Mutations at the interface of a nanobody and a bacterial GTP-binding protein

The target, a bacterial GTP-binding protein or possibly one domain of it, has the sequence MPIENHSLVNELPEYKDQIHELKMNDENFRRLFEEYHFLTHEIENIEKEIVLASTMEEEEFKKRRLHLKDTMFDMLRKAKDSEATA

The starting binder, a nanobody of 119 residues, has the sequence EVQLVESGGGVVQPGGSLRLSCAASGSIEGALLMAWYRQAPGKQRELVALIFGTGTINSADSVKGRFTISRVNAKDTVYLQMNSLRPEDTALYYCYMALREGGGYARYWGQGTLVTVSS

Predicted complex (target, then binder):
Amino acid sequence: MPIENHSLVNELPEYKDQIHELKMNDENFRRLFEEYHFLTHEIENIEKEIVLASTMEEEEFKKRRLHLKDTMFDMLRKAKDSEATA
Amino acid sequence: EVQLVESGGGVVQPGGSLRLSCAASGSIEGALLMAWYRQAPGKQRELVALIFGTGTINSADSVKGRFTISRVNAKDTVYLQMNSLRPEDTALYYCYMALREGGGYARYWGQGTLVTVSS
Repeated sequence: MPIENHSLVNELPEYKDQIHELKMNDENFRRLFEEYHFLTHEIENIEKEIVLASTMEEEEFKKRRLHLKDTMFDMLRKAKDSEATA
Repeated sequence: EVQLVESGGGVVQPGGSLRLSCAASGSIEGALLMAWYRQAPGKQRELVALIFGTGTINSADSVKGRFTISRVNAKDTVYLQMNSLRPEDTALYYCYMALREGGGYARYWGQGTLVTVSS
């Protein structure tokens, strides 16, 4: 499913509702999510040897994917905290 | 469909500079990845520099400090500034872009521009 990203929901299941909400309503989060999903797919293709890639390429994509996850986690945490104070 | 056309390659002496351009036939504003790759004869294609769609830039260790990738969205163009060129930088340089299209991703390659570094 190219739209569905099981890896992020699986890694941050307690934020499932916030992931859905921000994907729908926050353009910045949506761009980060799309890049995260794209990199997940590219890394899988490299690991399955469907696409030939250098060590530098693979490491750069993995570092970026991790950074995107951390960035989105901060956004999700803030969104959940804001719901608690409303 | 997007077409990528590279230009700016040529013959240059060691220590020289070149600026490569990659003109896209469509908007690059929504790009997920923009990159320069290179391939020397008999070698595997390798990543030289990239811009992620959210803005982060990086380059291979072998060119770090010497090569700088940039983009100008208004011109739908990506650049590679190459300074302090060395003979080992000799290669065919390819522009690459990954763009969101419909429900998936489309990946485009240019035909390449040749860079030769020799005395």

The site is a helical surface where the target's F38, L39 and F61 lie among the acidic E34, E35, E42, E57 and E60 and the basic R31 and R64. All three binder loops, CDR1 to CDR3, reach it, as do the framework residues Y37 and L47. Numbering runs sequentially along each chain and follows no antibody scheme.

All structures and effects on binding described here come from a prediction model, not from laboratory measurement. Each design makes one mutation in the incumbent, the best binder up to that point, and is compared with it.

The binder is first changed by N to D at position 58, in CDR2, with no net effect on predicted binding. Asparagine donates a hydrogen bond to the target's E60, whereas aspartate keeps the contact but sets one negative charge beside another. The hydrogen bond thus appears to matter little, and N58 stays.

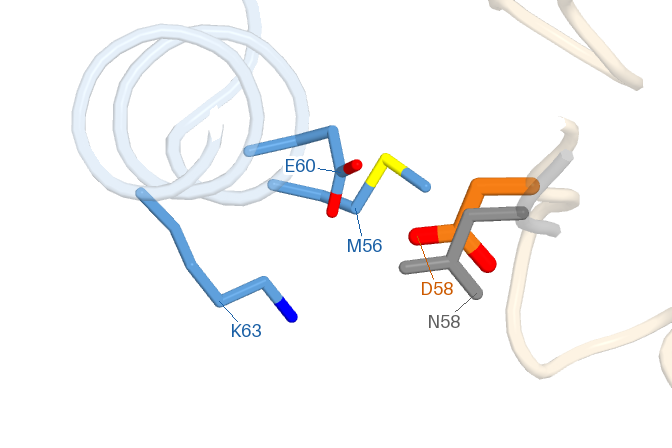
N to D at position 58 beside the target's M56, E60 and K63, with the old side chain gray, the new one orange and target residues blue. In every panel, a dashed line is a polar contact in that particular model; the text goes by what most predictions agree on, which may be fewer bonds.

With L to P at position 33, in CDR1, the binder is predicted to underperform the incumbent. Leucine rests against the target's F38 and F61, while the proline design cannot be placed with confidence. Proline's short reach and constrained backbone may suit this aromatic patch poorly.

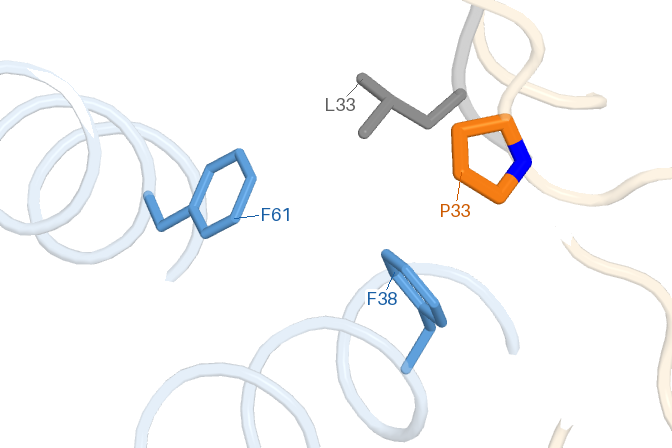
L to P at position 33, with the target's F38 and F61.

The modelled effect of F to Y at position 52, in CDR2, is an improvement. Phenylalanine lies among the target's E35, L39, E60, F61 and R64. Tyrosine keeps the contacts with E35, L39 and R64, gives up F61 and hydrogen bonds to E60. Its hydroxyl plausibly suits the acidic edge of this pocket, and the design becomes the incumbent.

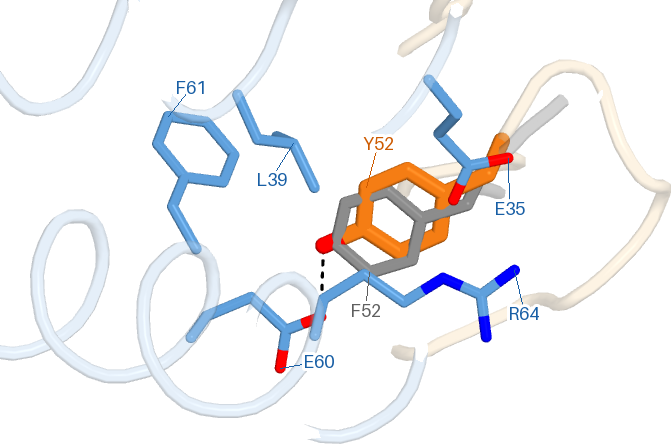
F to Y at position 52 among the target's E35, L39, E60, F61 and R64.

For G to L at position 103, in CDR3, predicted affinity is greatly diminished. Neither residue touches the target consistently, yet the pose shifts: the binder's T54 loses its backbone hydrogen bond to the target's E35, and its Y105 leaves the target's H41. The loop may need a conformation that glycine allows and leucine does not.

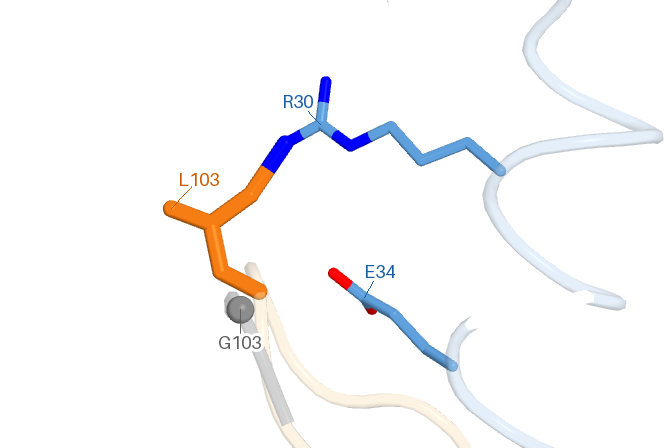
G to L at position 103 with the target's R30 and E34, the old binder laid onto the new pose.

The binder is next changed by R to Y at position 107, in CDR3, and predicted binding is enhanced. Arginine forms a salt bridge with the target's E42; tyrosine both hydrogen bonds to that glutamate and lies against it. A snug polar contact may be worth more here than a flexible ion pair, and this design takes over as incumbent.

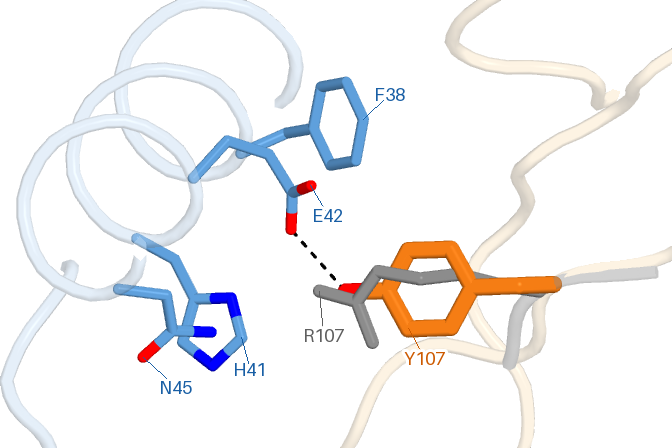
R to Y at position 107, with the target's F38, H41, E42 and N45.

With N to A at position 58, the binder is expected to perform like the incumbent. Alanine still touches the target's E60 but cannot hydrogen bond to it, and the binder's L50 loses contact with the same glutamate. Neither loss seems important.

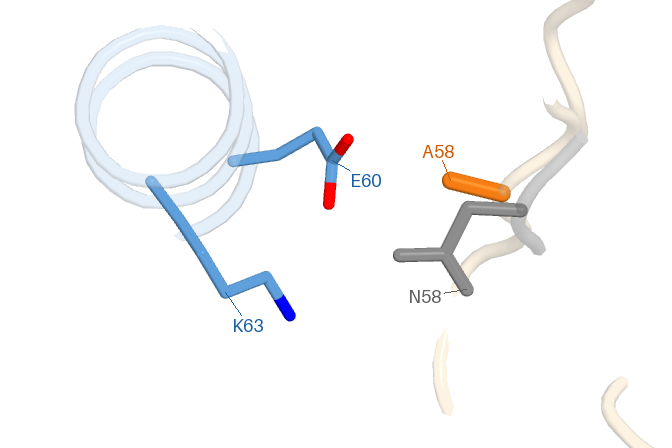
N to A at position 58 beside the target's E60 and K63.

The computed effect of Y to K at position 105, in CDR3, is a large reduction in binding. Tyrosine leans on the target's F38 and H41 and hydrogen bonds to the F38 backbone. Lysine still touches F38 and hydrogen bonds to H41, but the backbone bond disappears, as does the contact of binder L50 with target E60. A slender chain probably replaces the broad ring poorly.

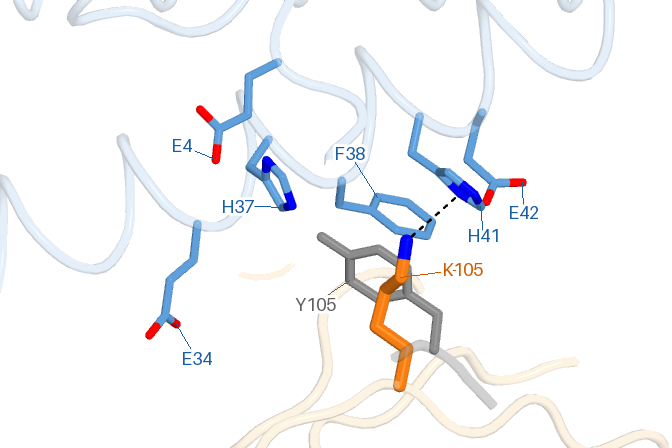
Y to K at position 105, with target residues including H37, F38 and H41.

For Y to E at position 107, predicted affinity falls far below the incumbent's. A hydrogen bond and close contact with the target's E42 give way to two neighbouring negative charges. In CDR2, T54 also loses its hydrogen bonds to the target's E35, and G53 its backbone bond to the target's R31, suggesting that repulsion unsettles the wider interface.

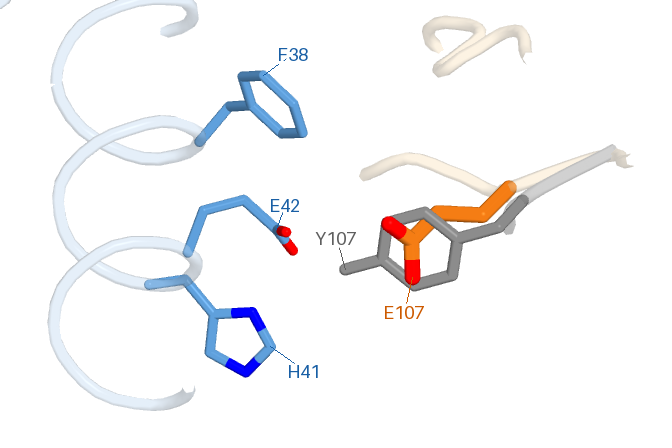
Y to E at position 107, with the target's F38, H41 and E42.

Changing Y to T at position 52 severely impairs modelled binding. Threonine reaches only the target's E35, abandoning L39, R64 and the hydrogen bond to E60. The binder's L50, G53 and N58 lose contacts too, although its Y105 gains a hydrogen bond to the target's H37. A hydroxyl without the ring is apparently too small for this pocket.

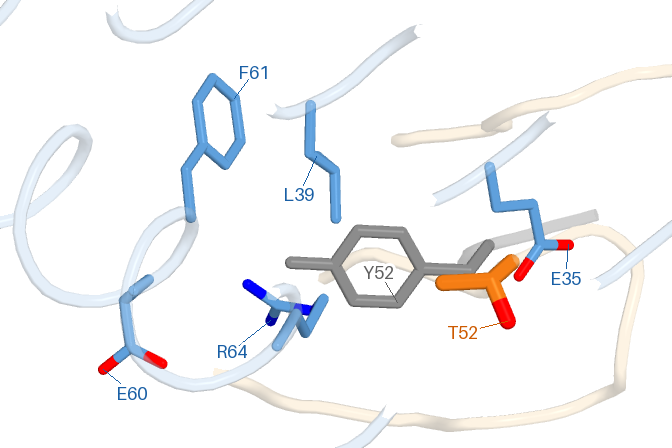
Y to T at position 52 among the target's E35, L39, E60, F61 and R64.

With N to Y at position 58, the binder is predicted to match the incumbent. The ring lies against the target's M56 and E60, while the asparagine's hydrogen bond to E60 and the contact that binder L50 makes there are lost. Acidic, small and aromatic side chains all seem acceptable here.

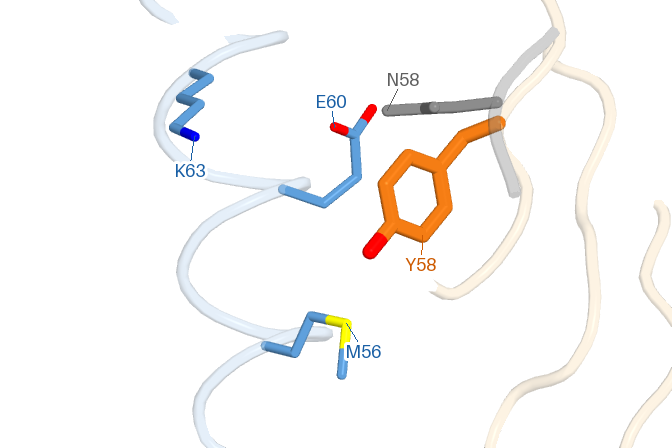
N to Y at position 58 beside the target's M56, E60 and K63.

The computed effect of L to Y at position 33 is neutral. Tyrosine meets the target's F38 and F61 as leucine does, while the binder's N58 sits less closely against the target's E60. The patch seems to accept a ring without rewarding it, so leucine stays.

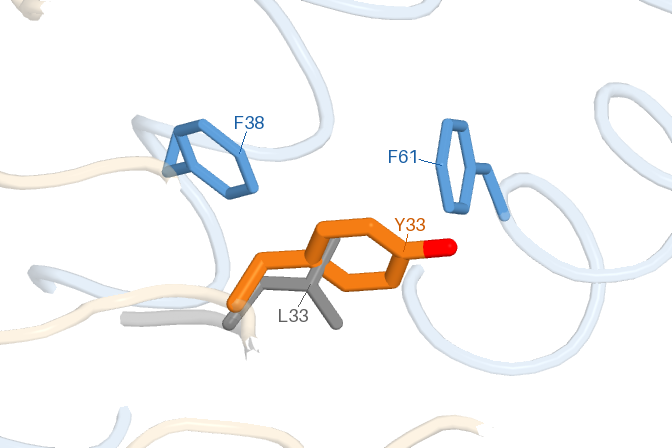
L to Y at position 33, with the target's F38 and F61.

For Y to R at position 52, predicted affinity drops sharply. Tyrosine bridges the target's E35, L39, E60 and R64, but the arginine design yields no reliable pose, so its contacts are unknown. Despite the nearby glutamates, a flexible cation may be ill suited to a pocket that includes L39 and R64.

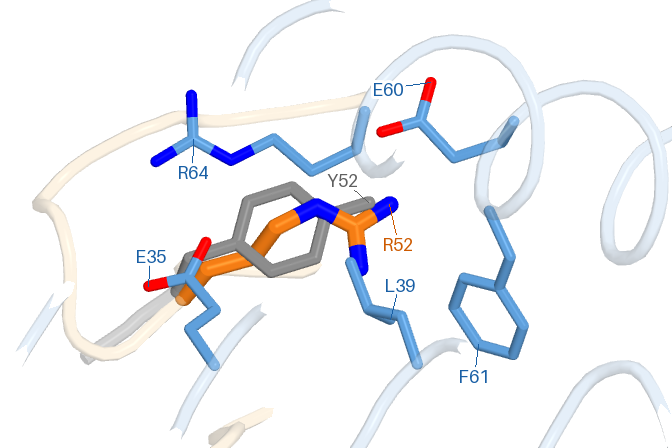
Y to R at position 52 with the target's E35, L39, E60, F61 and R64, the variant laid onto the earlier design's pose.

The binder is then changed by T to G at position 56, in CDR2, and predicted binding strengthens. Threonine touches the target's R64 and hydrogen bonds to it, whereas glycine only grazes it. The contacts do not explain the gain, though a freer loop backbone is one possibility. This design becomes the incumbent.

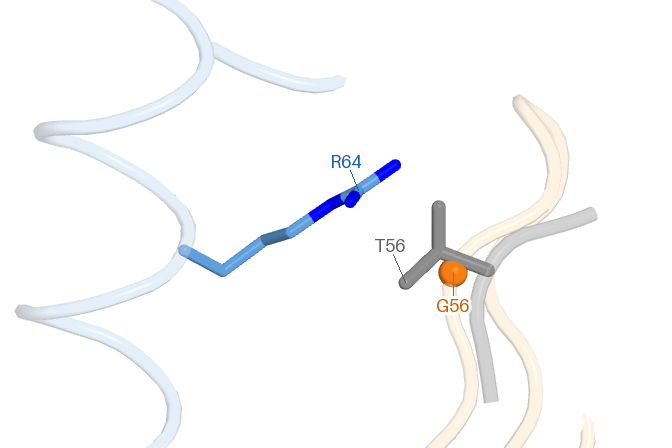
T to G at position 56, next to the target's R64.

With Y to R at position 105, the binder is expected to fall short of the incumbent. Arginine preserves contact with the target's F38 and H41 but, like lysine, lacks the bond to the F38 backbone. At the target's E34, binder R100 gains a close contact and binder L32 loses one. The flat guanidinium group may imitate a ring, but only in part.

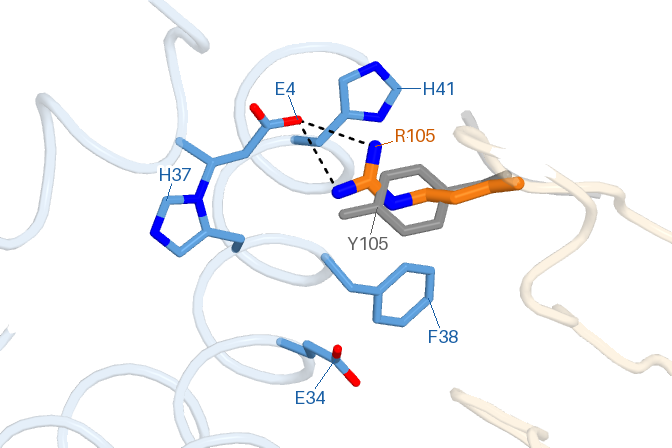
Y to R at position 105, with target residues including E34, F38 and H41.

The modelled effect of L to M at position 33 is negligible. Methionine covers the same two target phenylalanines, F38 and F61, which suggests that a sizeable hydrophobic side chain matters more than its exact shape.

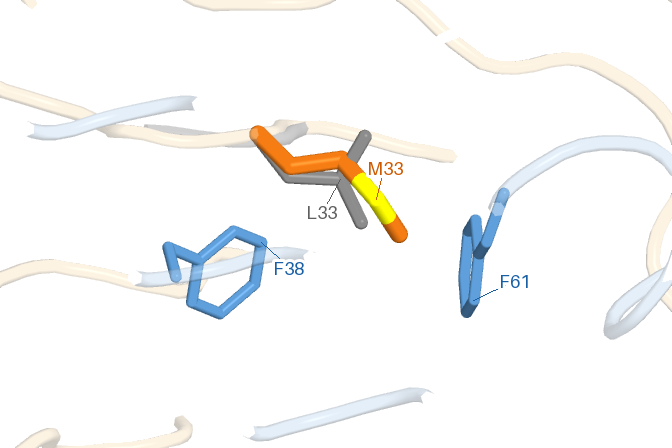
L to M at position 33, with the target's F38 and F61.

For R to L at position 100, in CDR3, predicted affinity is retained. The salt bridge to the target's E34 disappears, and leucine hardly reaches that residue. The ion pair seems to contribute little, perhaps because water competes for both charges.

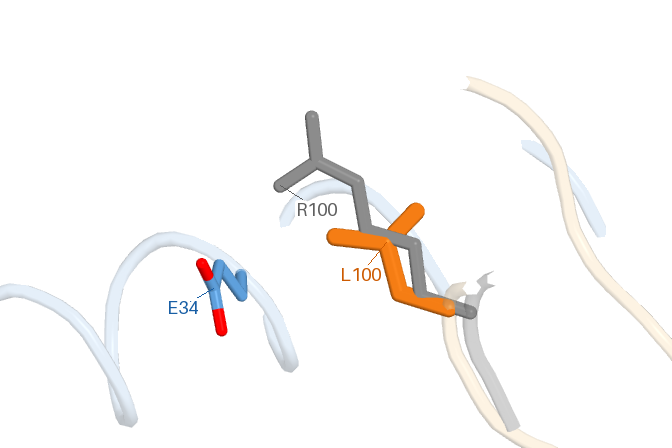
R to L at position 100, next to the target's E34.

Changing G to D at position 30, in CDR1, leaves computed binding about where it was. Glycine has no lasting contact with the target, while aspartate forms a salt bridge with the target's R31. The cost of desolvating the charges may offset their attraction, and glycine is kept.

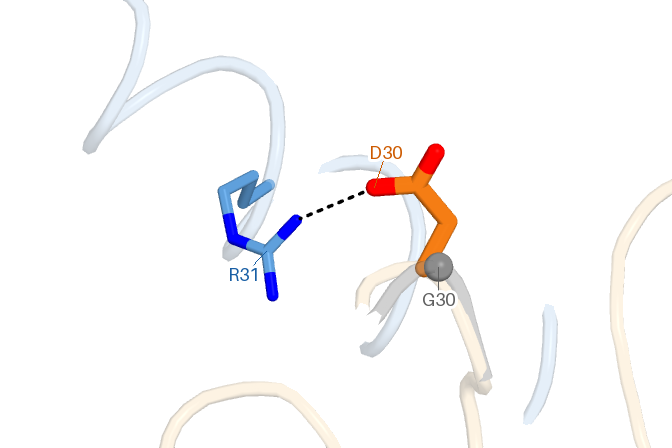
G to D at position 30, next to the target's R31.

With L to S at position 99, in CDR3, the binder is predicted to perform on a par with the incumbent. Neither side chain engages the target steadily, which probably explains why trading a hydrophobic residue for a small polar one matters so little.

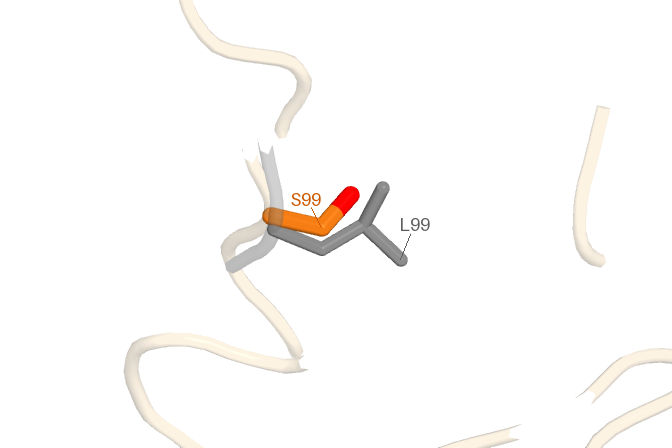
L to S at position 99, with no target residue close enough to be drawn.

The computed effect of G to R at position 53, in CDR2, is neutral. Glycine hydrogen bonds through its backbone to the target's R31. Arginine instead lies against R31, bringing like charges together, and forms a salt bridge with the target's E34. These gains and losses may cancel, and the incumbent stands.

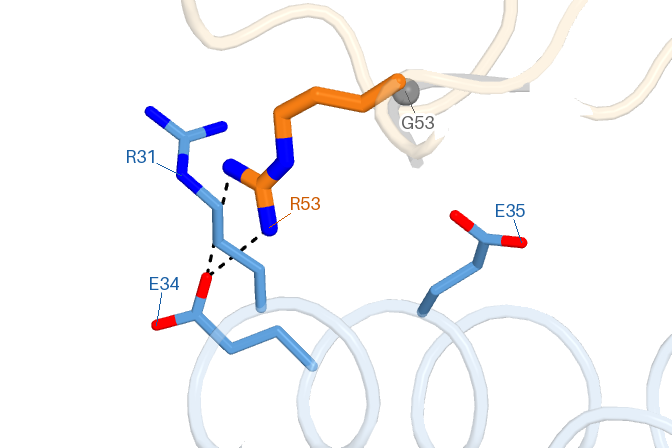
G to R at position 53, with the target's R31, E34 and E35.

The best design overall carries F to Y at position 52, T to G at position 56 and R to Y at position 107. It is predicted to bind far better than the starting nanobody, with a confidently modelled interface.

Its sequence is EVQLVESGGGVVQPGGSLRLSCAASGSIEGALLMAWYRQAPGKQRELVALIYGTGGINSADSVKGRFTISRVNAKDTVYLQMNSLRPEDTALYYCYMALREGGGYAYYWGQGTLVTVSS

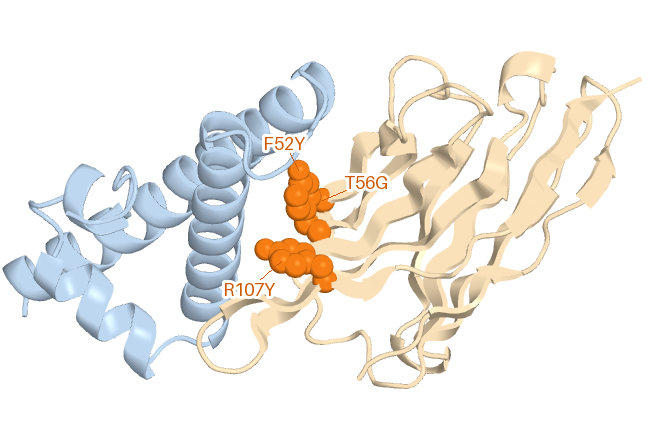
The whole final complex, with the target pale blue, the binder pale orange and the side chains that differ from the start as orange spheres.

Against this target, the predictions favor tyrosines that combine close packing with a hydrogen bond: binder Y52 between the target's E35, L39, E60 and R64, Y105 against F38 and H41, and Y107 at E42. They also favor a sizeable hydrophobic residue at binder position 33, over the target's F38 and F61, and glycine at positions 56 and 103. The binder's T54 hydrogen bonds to the target's E35 and R64, though no mutation tests it directly. Positions 30, 53, 58, 99 and 100 tolerate the substitutions tried, and adding salt bridges at 30 or 53 brings no predicted gain. The changes the predictions disfavor are threonine or arginine at 52, a basic residue at 105, an acid at 107 facing the target's E42, proline at 33 and leucine at 103.